# Designing a minibinder for a DUF1033 protein

The target is the DUF1033 domain-containing protein from Nosocomiicoccus ampullae.

Target sequence: MYEIVIITADYEGWWLFDEWREDVTLSHTFDNYETMKLKYDQIYKSLEDKYPSIKRGKYNIPAFFSCCEIEYCDDCDDDMQIYHSLVVLKDKKVIEIN

Starting binder sequence: RLSLLRELHRLLRSFVRQPFGGQRVHVTYRKGNSTFEFYYDEDDGYIYVYIYYDDDDGDPNEIIVEVYVEDDMTPDDVVDAVMEEAMDKLR

Modelled complex:
């Protein structure tokens, strides 16, 4: 079983901090790789069209962002960048997509 | 409740945005039962990160991370290096 999620948070989604599932803003499930990959490519293009900036980390996970989308961190007395990270899981485990 | 590593990431990212040249930078944060100390030593070129926390049994513990800041490292590179070592040591 494949799952596509978007993690929207003040950290890049490849860190997968213990509470990361609380930051999921989109989730889709699929029985097979091919239908998942078609949807993945559609979501990827949508994010690429919406956000001017992208960076990549572990598992080749893309984190999309705009410098205007920030959130103030009281603990840090600083602004934190908001990222939208596109993550794929197979059988509840994060996998790399190319 | 934020995990220890997520709190470290937030504070570390804020710390590395500060300019390191010309001044000694040493910052301490207290969050719940945890304490985070960040220090850049311009004499040896290392960033030092000290994390004091209570483990799952409630016993005090500490992690020390030391990363040499190479000339070509970006702030993201420094964050990545510190986070990777901290995650390994929490294992």
């Amino acid at each position: 079983m494949y799952e596509i999620v978007i993690i929207t948070a003040d950290y890049e989604g490849w860190w997968l901090f213990d509470e990361w599932r609380e930051d999921v803003t989109l989730s889709h499930t699929f029985d097979n790789y091919e239908t998942m990959k078609l949807k993945y490519d559609q979501i990827y293009k949508s994010l690429e069209d919406k956000y001017p900036s992208i960076k990549r980390g572990k598992y080749n996970i893309p984190a999309f962002f705009s410098c205007c989308e920030i959130e103030y961190c009281d603990d840090c007395d600083d602004d934190m960048q908001i990222y939208h990270s596109l993550v794929v899981l197979k059988d509840k485990k994060v996998i790399e997509i190319n | 409740r934020l995990s220890l590593l997520r709190e470290l990431h937030r504070l570390l990212r804020s710390f590395v945005r500060q300019p390191f040249g010309g001044q000694r930078v040493h910052v301490t944060y207290r969050k719940g039962n945890s304490t985070f100390e960040f220090y850049y030593d311009e004499d040896d070129g290392y960033i030092y990160v000290y994390i004091y926390y209570d483990d799952d049994d409630g016993d005090p513990n500490e992690i020390i991370v030391e990363v040499y800041v190479e000339d070509d490292m970006t702030p993201d590179d420094v964050v990545d290096a510190v986070m990777e070592e901290a995650m390994d040591k929490l294992r």

Nothing here is measured: all structures and outcomes are computational predictions.

## The binder's helices and N-terminal loop

Problem. The starting binder is the first template, meaning the best design so far. Its D80, in helix 2, only grazes target W15. What does D80P do?

Solution. Predicted affinity is about the same, so the template stays. Proline rests against W15, but the added contact brings no evident benefit.

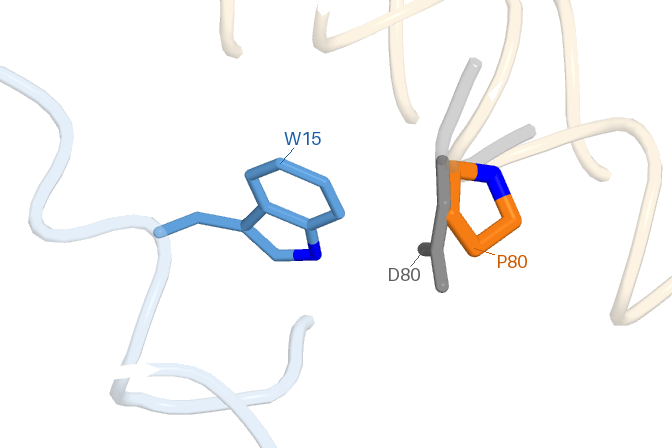
D80P beside target W15, with the old side chain gray, the new one orange and target residues blue. These views use one predicted model apiece and draw its polar contacts as dashes; the description keeps to bonds found in a majority of the models.

Problem. Binder L2, in the N-terminal loop, brushes target E19. How does L2R compare with the template?

Solution. The calculation has no real preference, and the edit is dropped. Arginine also just brushes E19, forming no salt bridge despite its opposite charge.

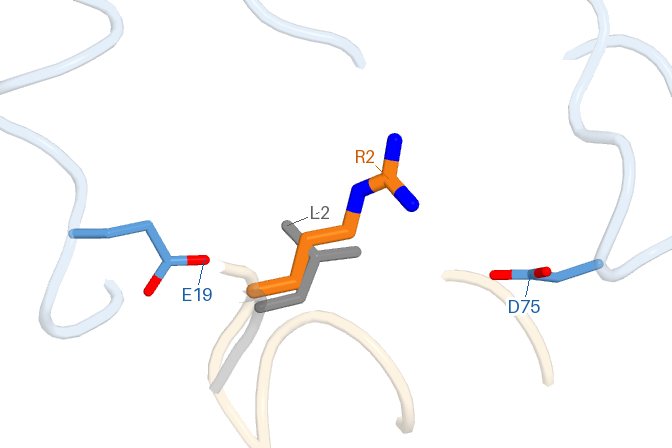
L2R with target E19 and D75.

Problem. In helix 1, binder R13 forms a salt bridge with target E12 but lies near the positive target K55. What follows from R13Q?

Solution. Computed binding holds level, and R13 stays. Glutamine lies against target M80. This contact and the relief of repulsion may offset the lost bridge.

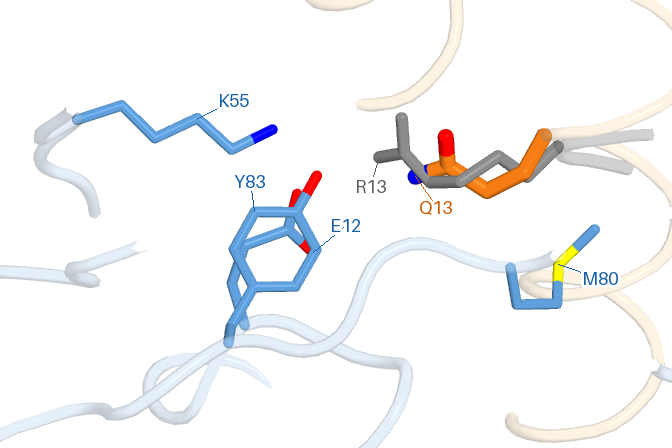
R13Q with target E12, K55, M80 and Y83.

Problem. Also in helix 1, binder R10 forms a salt bridge with target D10, and binder L11 sits against target C76. How does R10Y/L11Q fare?

Solution. This candidate is strongly disfavored by the calculation. Tyrosine hydrogen-bonds to target D10 and contacts C73, D75 and M80, while glutamine only skims target D75. Binder S14 also loses its hold on target D78. Giving up the charge pair and the leucine contact could both matter, but the edits' shares cannot be separated.

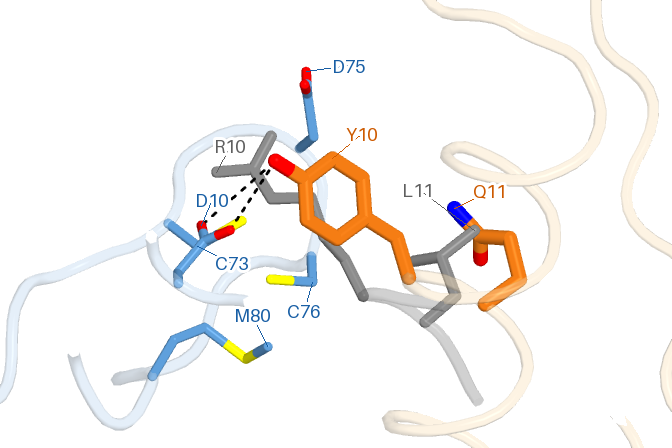
R10Y/L11Q with target D10, C73, D75, C76 and M80.

Problem. Binder S3, in the loop, hydrogen-bonds to target E19 through both backbone and side chain. What is the effect of S3N?

Solution. The modelled interaction is essentially unchanged, and serine stays. Asparagine bonds to the backbone of target D18 instead, and binder R6 loses contact with E19. The loop seems to tolerate either arrangement.

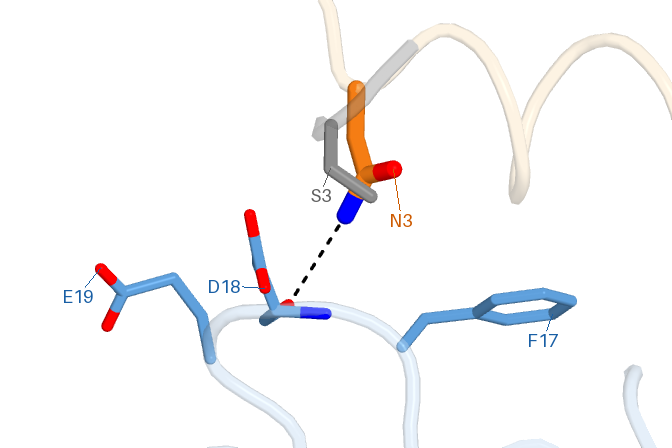
S3N with target F17, D18 and E19.

## Around target D10 and E12

Problem. R10N changes only the binder arginine that pairs with target D10. Which way, if any, does computed binding move?

Solution. It goes down, so the template keeps R10. Asparagine hydrogen-bonds to D10 and touches target M80, but a short, neutral side chain apparently cannot replace the salt bridge.

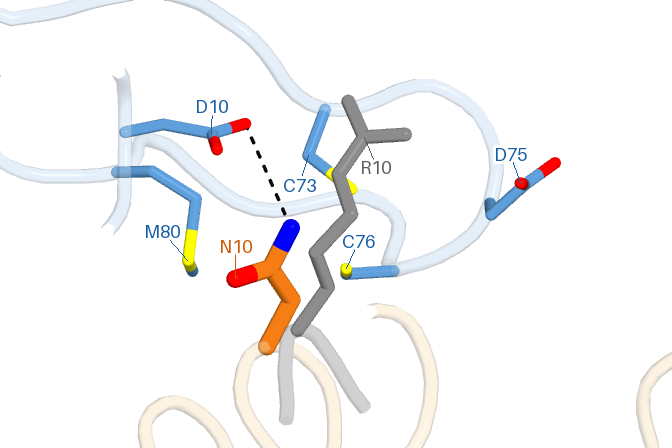
R10N with target D10, C73, D75, C76 and M80.

Problem. Binder H9, in helix 1, nestles against target Y11, W15 and F17 and hydrogen-bonds to target E12, the salt-bridge partner of binder R13. What happens with H9F/R13L?

Solution. Predicted affinity decreases sharply, and both edits are dropped. Phenylalanine keeps the aromatic contacts, leucine hardly reaches target M80, and neither bonds to E12. Since R13Q alone is tolerated, the cost may lie in leaving E12 without either partner, though neither edit is tested alone.

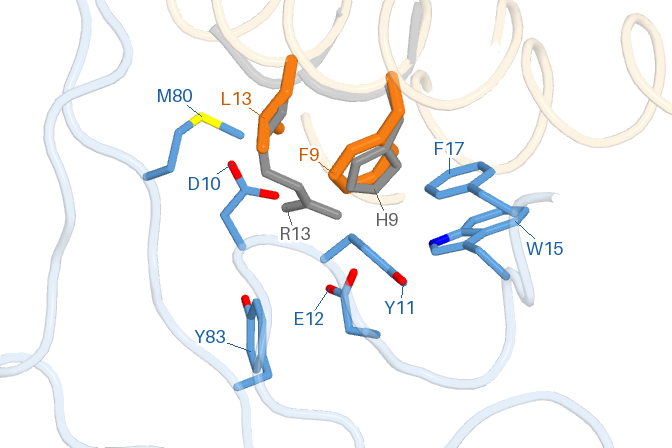
H9F/R13L with target Y11, E12, W15, F17 and M80.

Problem. Binder R6, in helix 1, forms salt bridges with target D10, E19 and D23 and lies against Y11, F17 and E19. How does R6H compare?

Solution. The candidate outperforms the template in silico and replaces it. Histidine keeps the packing and hydrogen-bonds to D10 and E19. A compact polar ring may suit this partly aromatic, partly acidic site better than a long, flexible cation.

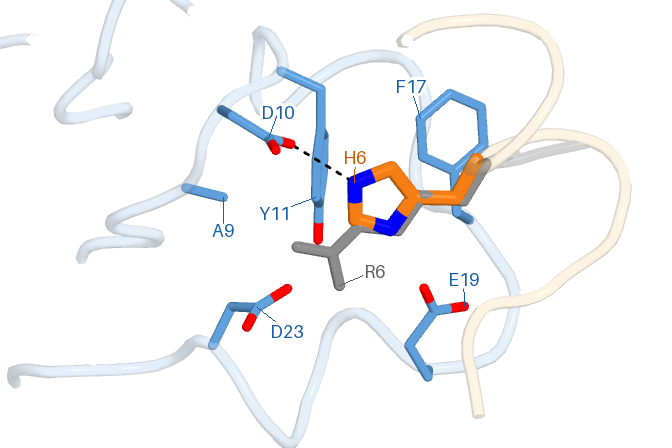
R6H with target D10, Y11, F17, E19 and D23.

Problem. Binder R10 now touches target C73 and C76 as well as pairing with D10. In helix 2, binder D76 pairs with target K55 near the like-charged target E12. What does R10W/D76Q do?

Solution. It underperforms badly in silico and is discarded. The prediction cannot place the binder reliably, so no new contacts can be described. Removing the charge pairs is a plausible cause, but an uncertain one.

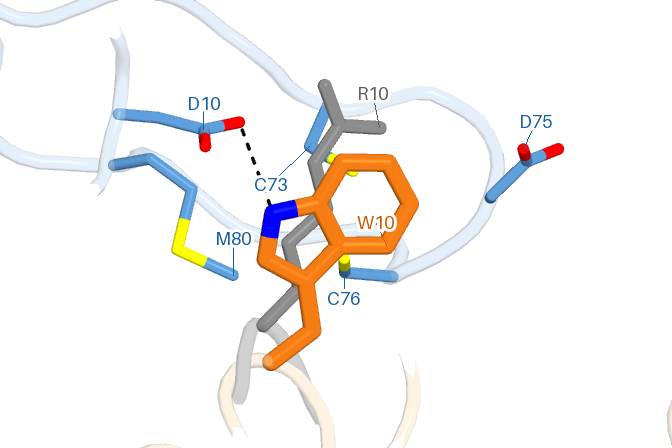
R10W with target D10, C73, D75, C76 and M80.

## Around target D75 and C76

Problem. Binder K31, in strand 1, leans on target D75 and forms a salt bridge with it. What comes of K31H?

Solution. Computed binding hardly moves, and the template is retained. Histidine makes no lasting target contact, which suggests that this bridge contributes little.

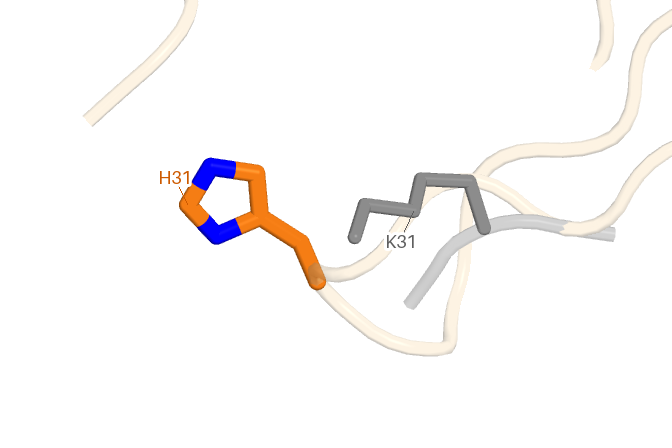
K31H, with the old binder laid onto the new pose.

Problem. Binder L11 rests on target C76. How does the calculation respond to L11F?

Solution. The modelled interaction gets weaker, so leucine stays. Phenylalanine finds no stable contact, and binder S14 stops packing against target D78, although binder Y29 gains a hydrogen bond to the backbone of target D75. The larger ring probably fits poorly and shifts its neighbors.

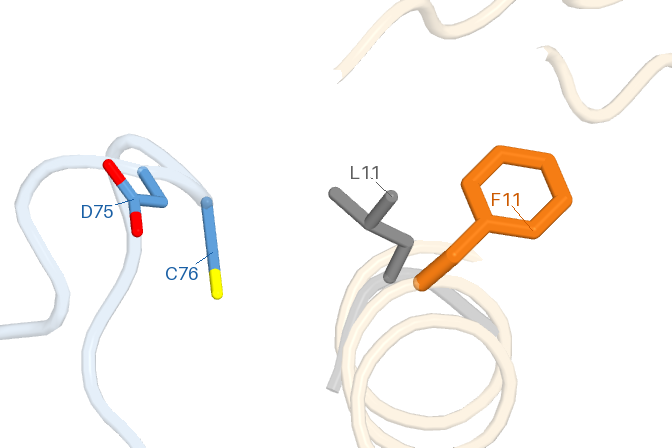
L11F with target D75 and C76.

## Around target W15 and F17

Problem. Binder H9 touches target Y11, W15 and F17 while hydrogen-bonding to E12. What is the result of H9Y?

Solution. Predicted affinity increases, and H9Y joins R6H in the template. Tyrosine preserves all these contacts, and binder R10 gains contact with target M80. The larger ring may cover the aromatic patch better, while its hydroxyl supplies the hydrogen bond that phenylalanine cannot.

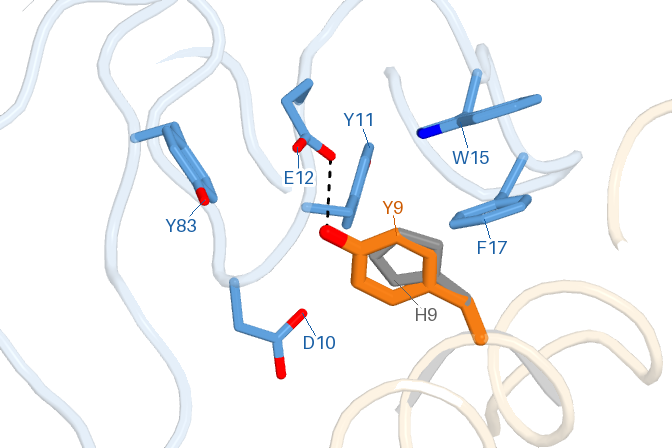
H9Y with target Y11, E12, W15 and F17.

Problem. From helix 2, binder M83 lies against target W15 and F17. How does M83F fare?

Solution. The calculation disfavors it, and methionine stays. Phenylalanine touches the same residues, but binder E84 loses its salt bridge to target K58. A rigid ring may seat the helix less well than flexible methionine does.

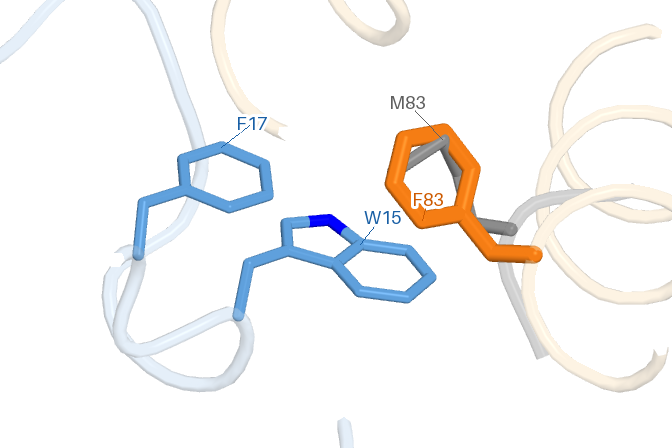
M83F with target W15 and F17.

Problem. Binder Y9 contacts target Y11, E12, W15 and F17. Farther along helix 1, S14 touches and hydrogen-bonds to target D78. What follows from Y9K/S14Y?

Solution. Computed binding goes down steeply, and neither edit is kept. Lysine pairs with E12 and still touches W15 and F17, but loses Y11. The new tyrosine merely skims target C76, D77 and D78. Binder L11 also loses target C76, and binder R13 its bridge to E12. The missing ring at position 9, the added bulk at 14, or both may be responsible.

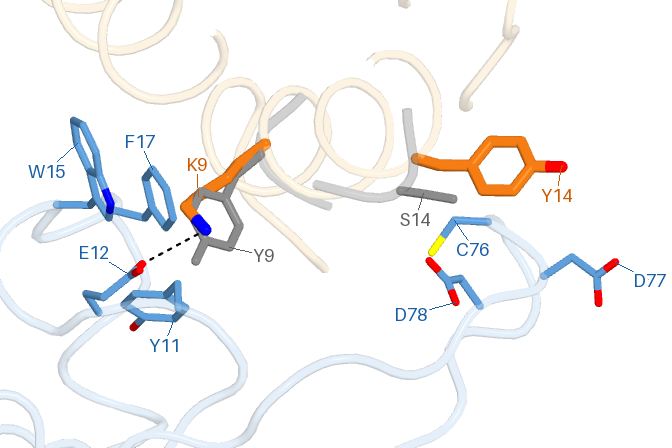
Y9K/S14Y with target Y11, E12, W15, F17, C76, D77 and D78.

## Strand 1 and the helices along the target's charged surface

Problem. Binder K31 forms a salt bridge with target D75, as binder E84 in helix 2 does with target K58. What does K31V/E84D do?

Solution. The modelled interaction gets stronger, and both edits enter the template. Valine touches D75 without a charge pair, while the shorter aspartate keeps the bridge to K58. Binder R10 gains packing against target D10, and binder R17 loses packing against target D78. These contacts do not clearly explain the gain, and neither edit can be credited alone.

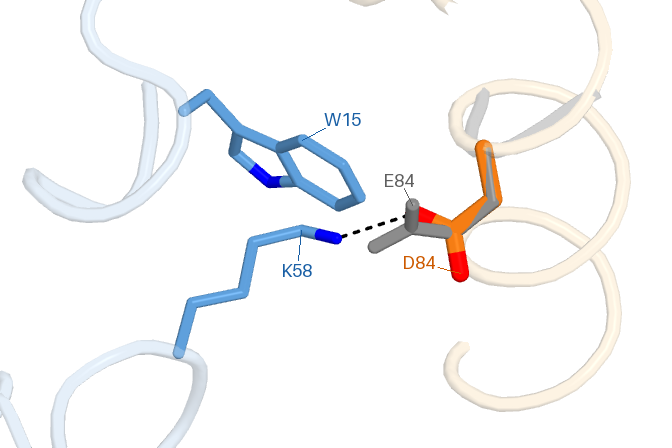
E84D with target W15 and K58.

Problem. Binder D88, in helix 2, has no persistent contact with the target. Does D88E change the prediction?

Solution. Predicted affinity stays about level, and the edit is not kept. Glutamate reaches farther with the same charge but still finds no partner.

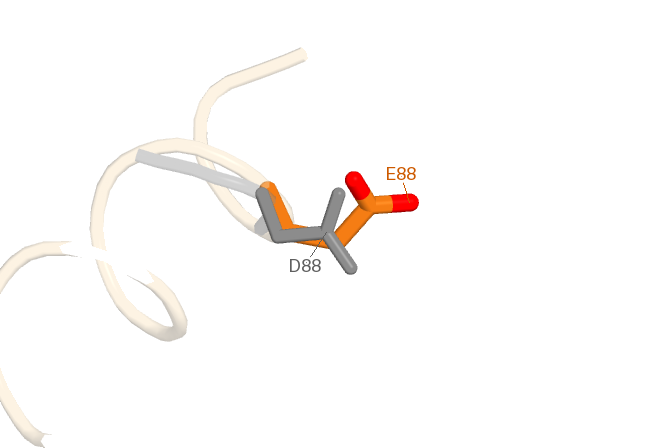
Close-up of D88E.

Problem. Binder S14 touches and hydrogen-bonds to target D78, while binder Q18, in a loop, has no regular target partner. How does S14A/Q18K compare?

Solution. The candidate roughly ties with the template in silico and is set aside. Alanine still touches D78, lysine stays unengaged, and binder Y29 gains contact with target C76. The serine's hydrogen bond appears dispensable, at least in this pairing.

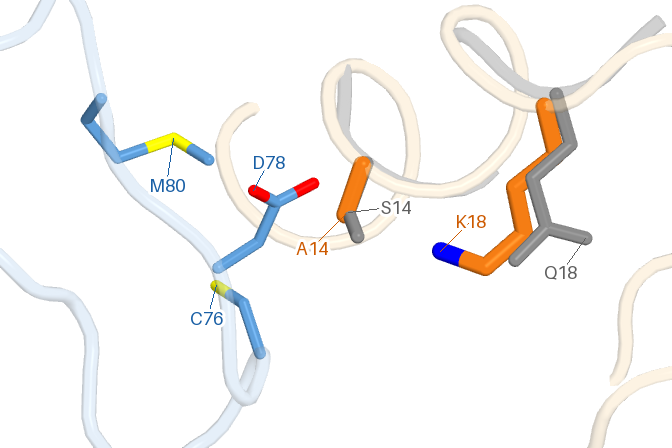
S14A/Q18K with target C76, D78 and M80.

Problem. Binder V27, in strand 1, makes no sustained target contact. What is the effect of V27A?

Solution. Computed binding is much the same, and valine stays. Alanine does not engage the target either, so the interface probably feels little of the change.

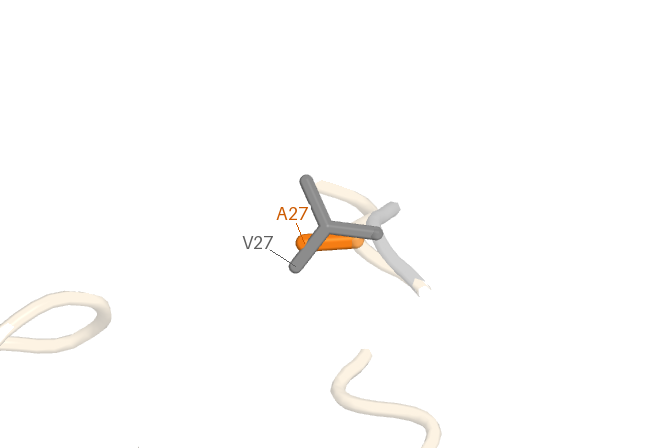
Close-up of V27A.

Problem. Binder H6 hydrogen-bonds to target D10 and E19 and lies against Y11, F17 and E19. What happens with H6E?

Solution. Predicted affinity decreases, so histidine stays. Glutamate retains only the packing against F17 and brings a negative charge close to target D10 and D23. Repulsion and the lost hydrogen bonds are the likely costs.

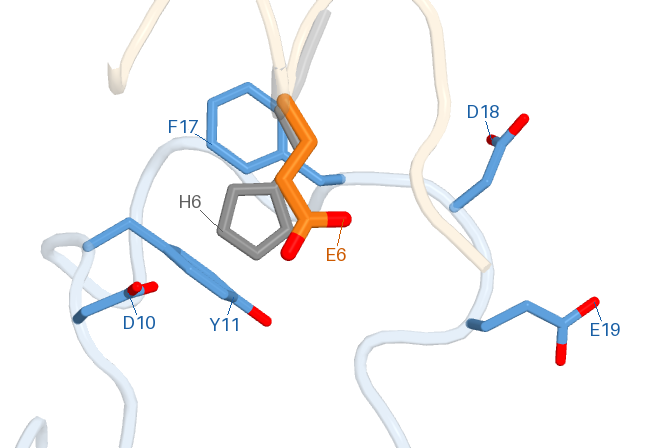
H6E with target D10, Y11, F17, D18 and E19.

## The whole interface

The best design carries R6H/H9Y/K31V/E84D. The calculation favors it over the start by a wide margin and predicts its interface with confidence.

Final binder sequence: RLSLLHELYRLLRSFVRQPFGGQRVHVTYRVGNSTFEFYYDEDDGYIYVYIYYDDDDGDPNEIIVEVYVEDDMTPDDVVDAVMDEAMDKLR

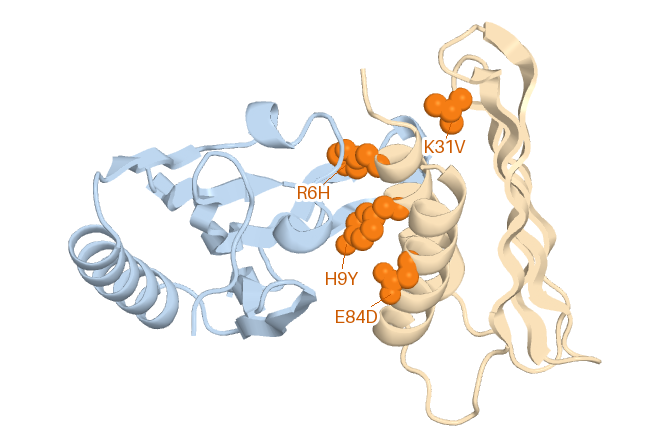
The final complex, with the target pale blue, the binder pale orange and side chains that differ from the start as orange spheres.

The predictions favor a binder whose helix 1 covers target Y11, W15 and F17 while bonding to the acids around them. Polar rings do this best among the residues tried: histidine at binder position 6, facing target D10 and E19, and tyrosine at 9, facing target E12. They also favor arginine at 10 to pair with target D10, leucine at 11 against target C76, and methionine at 83 against target W15 and F17. Valine at 31 and aspartate at 84 are favored together, with the bridge to target K58 intact. A small residue appears sufficient at 14.

The predictions argue against an acid at binder position 6, a neutral replacement at 10, and phenylalanine at 11 or 83. Paired edits suggest, less firmly, avoiding bulk at 14 and any residue at 9 that lacks either the ring or the bond to target E12. The edits tried at binder positions 2, 3, 18, 27, 80 and 88 leave computed binding about where it was.